Fitting a minibinder to a restriction-modification specificity protein

A phenylalanine, grouped with two tyrosines, gave this site an aromatic patch beside a helix rich in greasy and basic side chains. The target was a bacterial type I restriction modification DNA specificity domain-containing protein.

Target sequence: MGTNCLSNYKICDLNKVVWFQEGPGVRKNQFRTSGVKLLNVGNICDRKLVLDKTSIYISEEEAYGKYKHFLVDEGDLLIASSGIKVEYFDKKITFAEKKHLPLCMNTSTIRFKVIDKDVLDINYFRYFLTSKYFTRQIQFHITGSAQLNFGPSHLNKMKIILPLISEQRRIAERLDKVQKLIALQKNNLRS

Starting binder: MDPLEKLEQLLIAIIFAGSVSGSGFFEIDGKEIPVTIFLDDDDIVYFRDENGKLVKRFSWEEFLDFLEKKIRRILREERKKE

The predicted pose of the binder on its target:
Amino acid sequence: MGTNCLSNYKICDLNKVVWFQEGPGVRKNQFRTSGVKLLNVGNICDRKLVLDKTSIYISEEEAYGKYKHFLVDEGDLLIASSGIKVEYFDKKITFAEKKHLPLCMNTSTIRFKVIDKDVLDINYFRYFLTSKYFTRQIQFHITGSAQLNFGPSHLNKMKIILPLISEQRRIAERLDKVQKLIALQKNNLRS
Amino acid sequence: MDPLEKLEQLLIAIIFAGSVSGSGFFEIDGKEIPVTIFLDDDDIVYFRDENGKLVKRFSWEEFLDFLEKKIRRILREERKKE
């Protein structure tokens, strides 16, 4: 469903402007009580990464060996990609910070990196993931479900609305102010 | 979907789509009316009624102040349901 406002923006393949990776299938017999933390869908809540909610690790040997390409980097954008109602997807998007590391990706989680910061702003992209333009593309491929369940094969078929970088930053800045306002009012009245 | 999440989704739609997008119910002069919301390139927000008549015009900062009042009203209504 295009609109007249979208006719002035470049539309391109998502995989031309962002790199993405889903975590590996780590088997249950590889789970440990110490080592490198294994990211779980439940660790991404209310737009924050809360790692102490789970006690699942993999050995340092495996993390820095066969899974070294799945270790999270500072600034990676993380999402939960499975078992999530569309209306709650916005709460399942967060950034990795230095304090969260070391951390290993797992299945049902996806990380993103911007390929060229002069072409795509990561904060704009974070909000794009919550747009109806993005979520309707996912729902088109996942028939009959109110829950999102997608991976890299679906993301390879997606398009992104890509305005000039200055406009992307302006859009993200406006949305940051709105989200900050909402969060502040919630905390003031509910705490 | 709770009312604050609905409001946030509407605002995402308006800001992402540019100057022509989005409608919702807002309190104007003590009355909840449906309005269409436009955001222009100079960060001016326009509310128009169902007939296209301009009913409110905000700078961006005035719009944020207006939203703060709506958010606080929504939160107060949620407390009454406790």

The 82-residue binder faced the site mainly with two helices. Every structure and binding effect here was computed, not measured, and may be mistaken. Each variant was compared with its parent, the best design up to that point.

The first variant combined D41->E and L64->E. The binder's loop residue D41 had hydrogen-bonded through its backbone to target R170, and L64, in the second helix, had rested on target K177. Carrying both changes, the binder formed a stronger predicted interaction and became the parent. Yet E41 held no steady contact and E64 only grazed K177, so the contacts did not explain the gain.

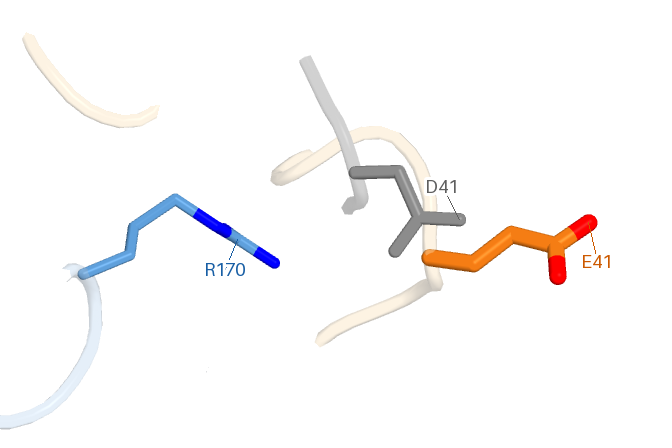
D41->E near target R170, with the old side chain gray, the new one orange and the target residue blue. Only one of the repeated predictions is pictured each time, with dashes for its possible hydrogen bonds; the text goes by what most predictions agree on, which may be fewer bonds.

Next came F16->I, in the loop after the binder's first helix, where the ring had lain against target Y124, Y127, F128 and S131. With isoleucine in place, the binder was predicted to underperform the parent. I16 kept those partners and added target L175; perhaps its branched shape fitted less comfortably in this setting.

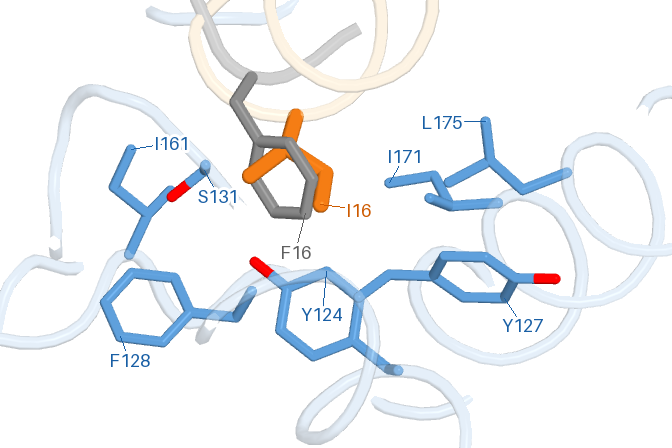
F16->I among target Y124, Y127, F128, S131 and L175.

Further along that loop, G18->P replaced a glycine that had just brushed target C5. The prediction was for weakened binding, and the parent stayed. Proline did reach target L6, but it also restricts the backbone, which may have been costly in the loop as it then stood.

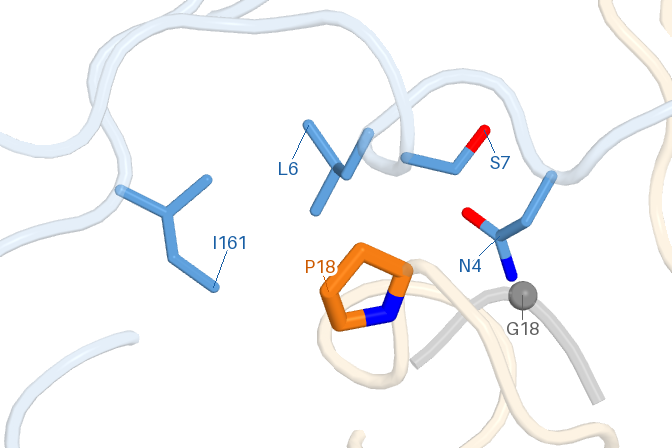
G18->P near target N4, L6, S7 and I161, with the old binder laid onto the new pose.

Another variant paired E8->Q with R72->K. In the first helix, E8 had made a salt bridge to target R47 while lying near target D90 and against I182; in the second, R72 had hydrogen-bonded to target Q185. This was probably a worse binder, by the prediction. Q8 touched target Q179 and I182, and K72 still met Q185, but the salt bridge and hydrogen bond were gone. Either loss could have mattered.

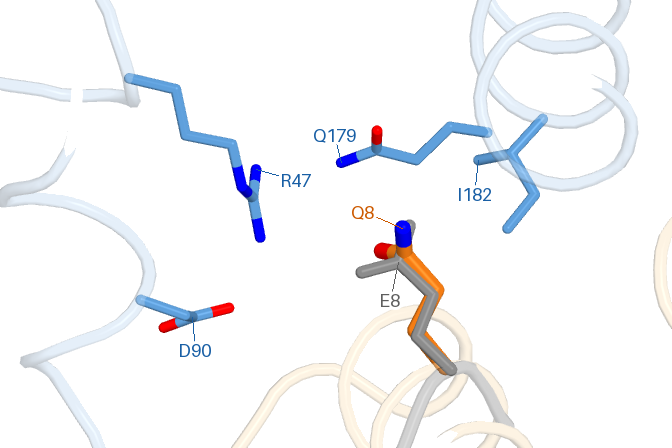
E8->Q with target R47, D90, Q179 and I182.

L11->S changed a first-helix leucine that had sat against target V178. With serine, predicted binding came out far weaker than for the parent, and the binder could not be placed reliably. A small polar side chain presumably could not replace the leucine's hydrophobic packing.

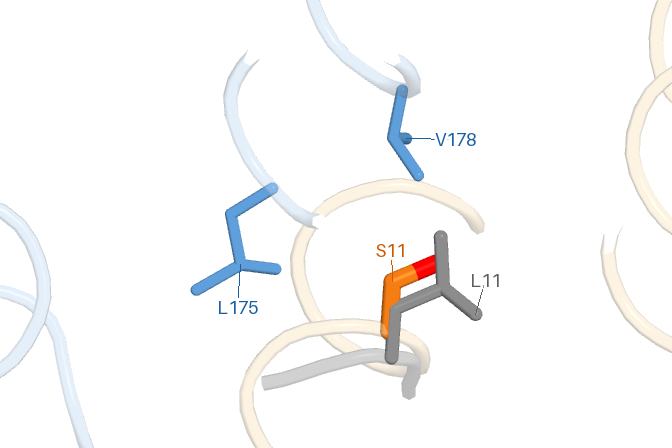
L11->S beside target L175 and V178.

Then G18->I arrived with W60->D. The loop glycine had skimmed target C5, and the second-helix tryptophan had leaned on target R174. Carrying this pair, the binder formed a far weaker modelled interaction, with no dependable arrangement of the complex. Losing a large ring or crowding the loop might have been responsible.

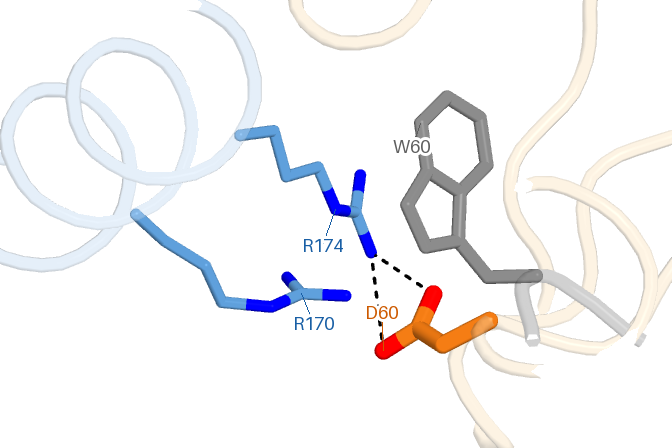
W60->D near target R170 and R174.

E8->S shortened the binder glutamate that paired with target R47, close to target D90 and I182. With serine in place, the binder was expected to underperform the parent. S8 hydrogen-bonded to target Q179, and binder E5 switched its salt bridge from target K91 to R47. As with glutamine, the result suggested that the charge at position 8 was worth having despite the nearby aspartate.

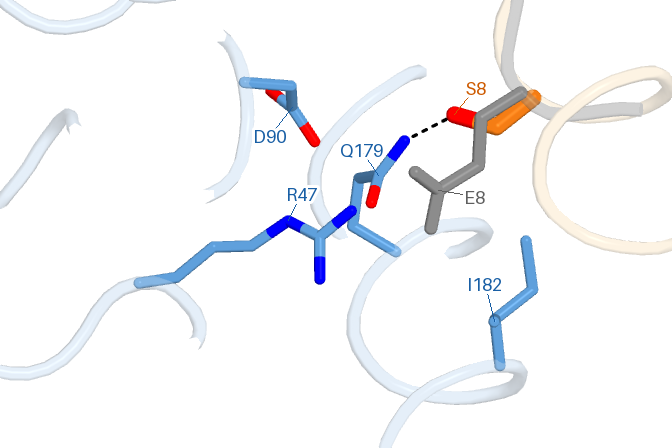
E8->S with target R47, D90, Q179 and I182.

At the end of the first helix, I15->L altered a residue that had touched target I171 and L175. The prediction was for improved binding, and this became the parent. L15 lay against target R174 and L175, while binder F16 gained target I171 and binder A17 reached target Y9. Moving the side chain's branch away from the backbone may have let the adjoining loop settle differently.

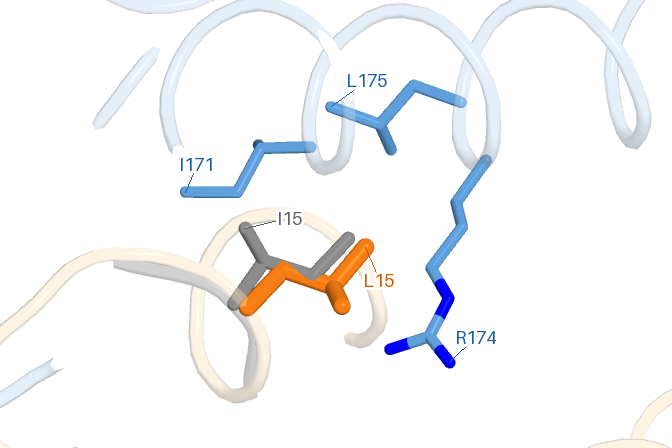
I15->L beside target I171, R174 and L175.

On this parent, F16->I was tried again, the ring now contacting target Y124, Y127, F128 and I171. The computed verdict was probably a better binder, and the change was kept. I16 had the same partners, so contacts alone offered no reason. But the two parents given this change differed only at position 15, suggesting that the preferred shape at 16 depended on its neighbour.

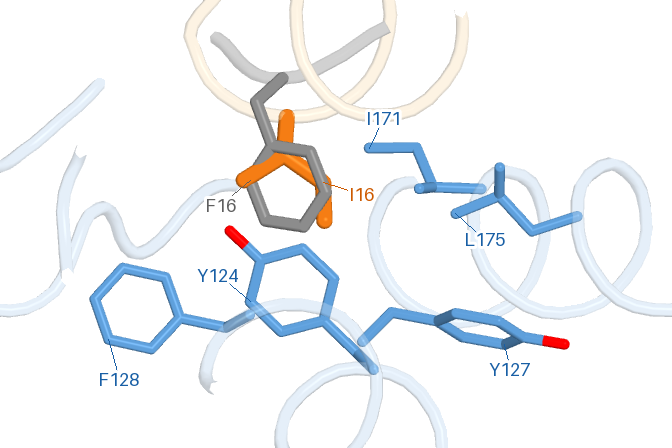
F16->I among target Y124, Y127, F128, I171 and L175.

R73->H changed a second-helix arginine that had no lasting contact with the target. With histidine, predicted binding came out about equal to that of the parent, which was retained. H73 made no steady contact either, as would be expected of a position outside the interface.

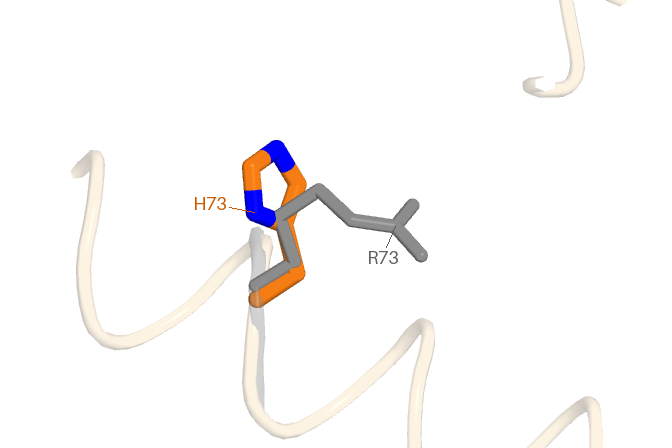
R73->H, with no target residue close enough to be drawn.

The next variant joined I12->N and R72->N. I12, in the first helix, had nestled against target S131 and L175, and R72 against target Q185. Carrying both asparagines, the binder formed a far weaker predicted interaction. N12 hydrogen-bonded to target T130, binder Q9 lost its bond to that residue's backbone, and N72 scarcely reached Q185. Lost hydrophobic cover over L175 was a plausible cause, though neither change was tested alone.

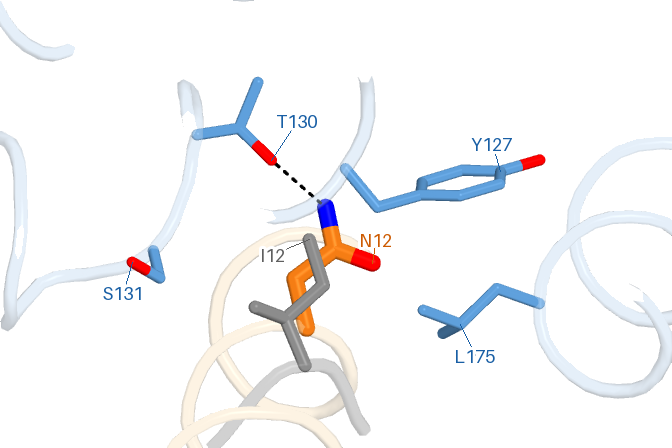
I12->N with target Y127, T130, S131 and L175.

E5->L and L11->W both fell in the first helix, where E5 had formed a salt bridge with target K91 and L11 had touched target V178. With these in place, the binder was predicted to fall far short of the parent. No trustworthy bound structure emerged. Tryptophan may have been too bulky, or leucine poorly suited to the charged surface around K91.

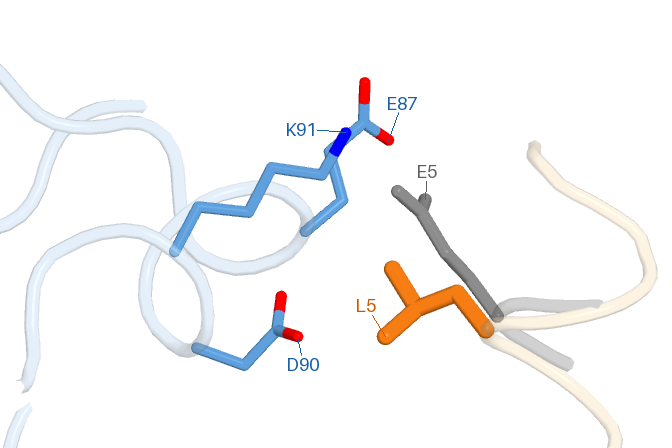
E5->L near target E87, D90 and K91.

In the second helix, E64->M accompanied L75->E. By now E64 had a salt bridge to target K177, and L75 lay across target Q185, K186 and L189. The prediction was for weakened binding. M64 shifted to target V178, while E75 kept the leucine's partners. The cost could have come from losing the salt bridge or from putting a charge beside L189.

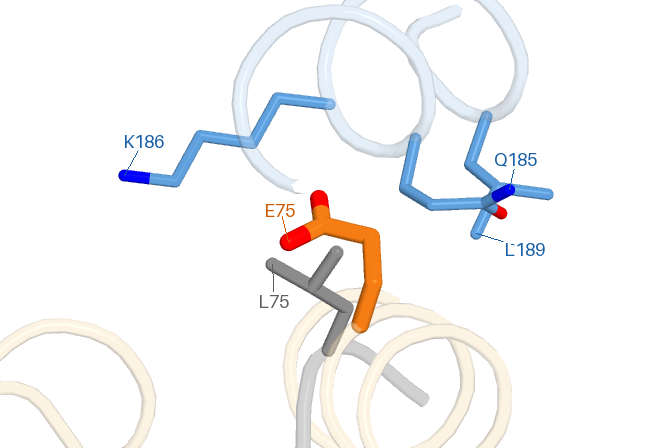
L75->E beside target Q185, K186 and L189.

On the same helix came E68->Y and I71->L. E68 had touched target L181, and I71 had spanned target L181, I182 and Q185. As modelled, this was probably a worse binder. Y68 added a hydrogen bond to target K177, but L71 retained only L181 and binder L75 lost target K186, hinting at looser packing between the helices.

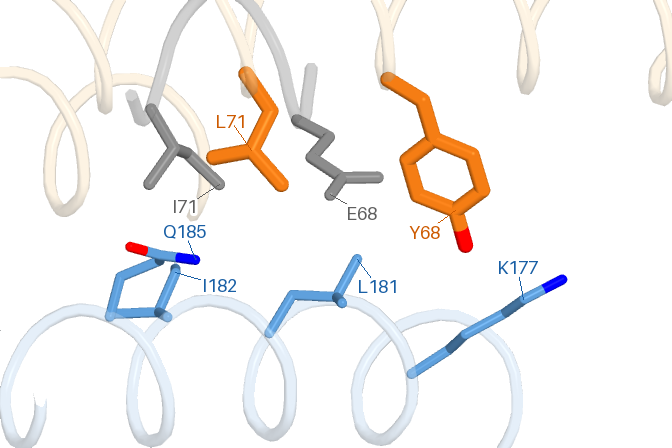
I71->L and E68->Y with target K177, L181, I182 and Q185.

E5->Q was then combined with G18->P. E5 had paired with target K91, and G18 now lightly touched target Y9. With both changes, predicted binding came out stronger than for the parent, and both were kept. Q5 hydrogen-bonded to target D90 and the backbone of E87, P18 settled against target Y133 and I161, and binder L39 reached target L6. Proline may have found a better seat after positions 15 and 16 changed, but its share could not be separated from glutamine's.

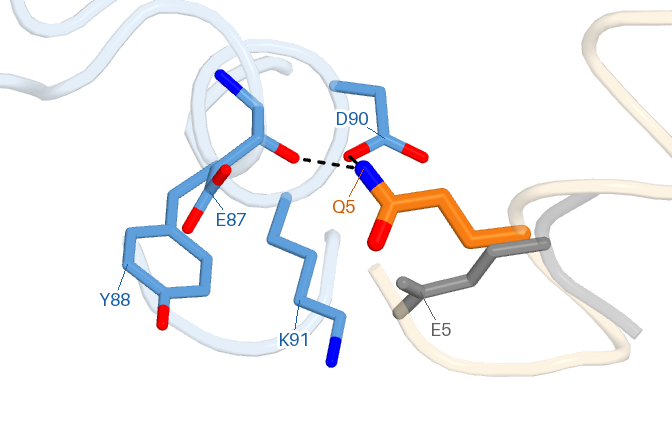
E5->Q with target E87, Y88, D90 and K91.

That variant was the best overall, predicted to bind far better than the start. It carried E5->Q, I15->L, F16->I, G18->P, D41->E and L64->E.

Final binder: MDPLQKLEQLLIAILIAPSVSGSGFFEIDGKEIPVTIFLDEDDIVYFRDENGKLVKRFSWEEFEDFLEKKIRRILREERKKE

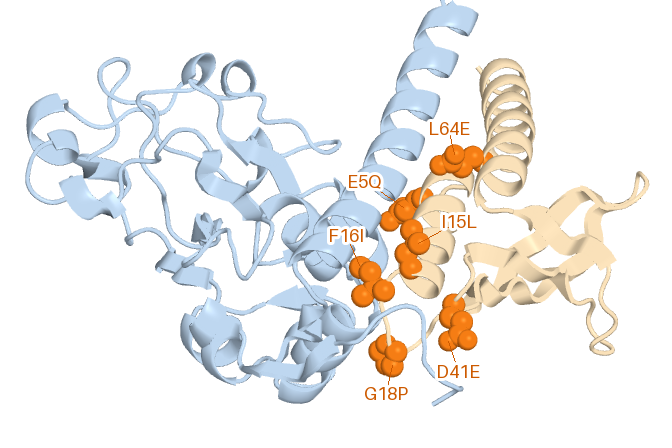
The whole final complex, with the target pale blue, the binder pale orange and side chains that differ from the start as orange spheres.

So what did this target want? The predictions favored a ridge of medium-sized hydrophobic binder residues: L11 on target V178, I12 and L15 on target L175, and I16 in the aromatic patch of Y124, Y127 and F128. The binder's I71 and L75 continued that packing along the target helix from L181 to L189. Binder I16 and P18 appeared in improved designs only after neighbouring residues had changed, so that loop was best judged as a unit.

Around the ridge, the predictions favored acidic binder residues facing basic target ones: E8 with R47, D43 with R170 and R174, and E64 with K177. Neutral, polar Q5 faced the target's acidic E87 and D90. The clearest things to avoid were removing the charge at binder position 8 and putting a small polar residue at 11. On the less certain evidence of paired changes, the predictions also disfavored great bulk at 11, polar replacements at 12, 60 or 75, and reshaping 68 and 71 together.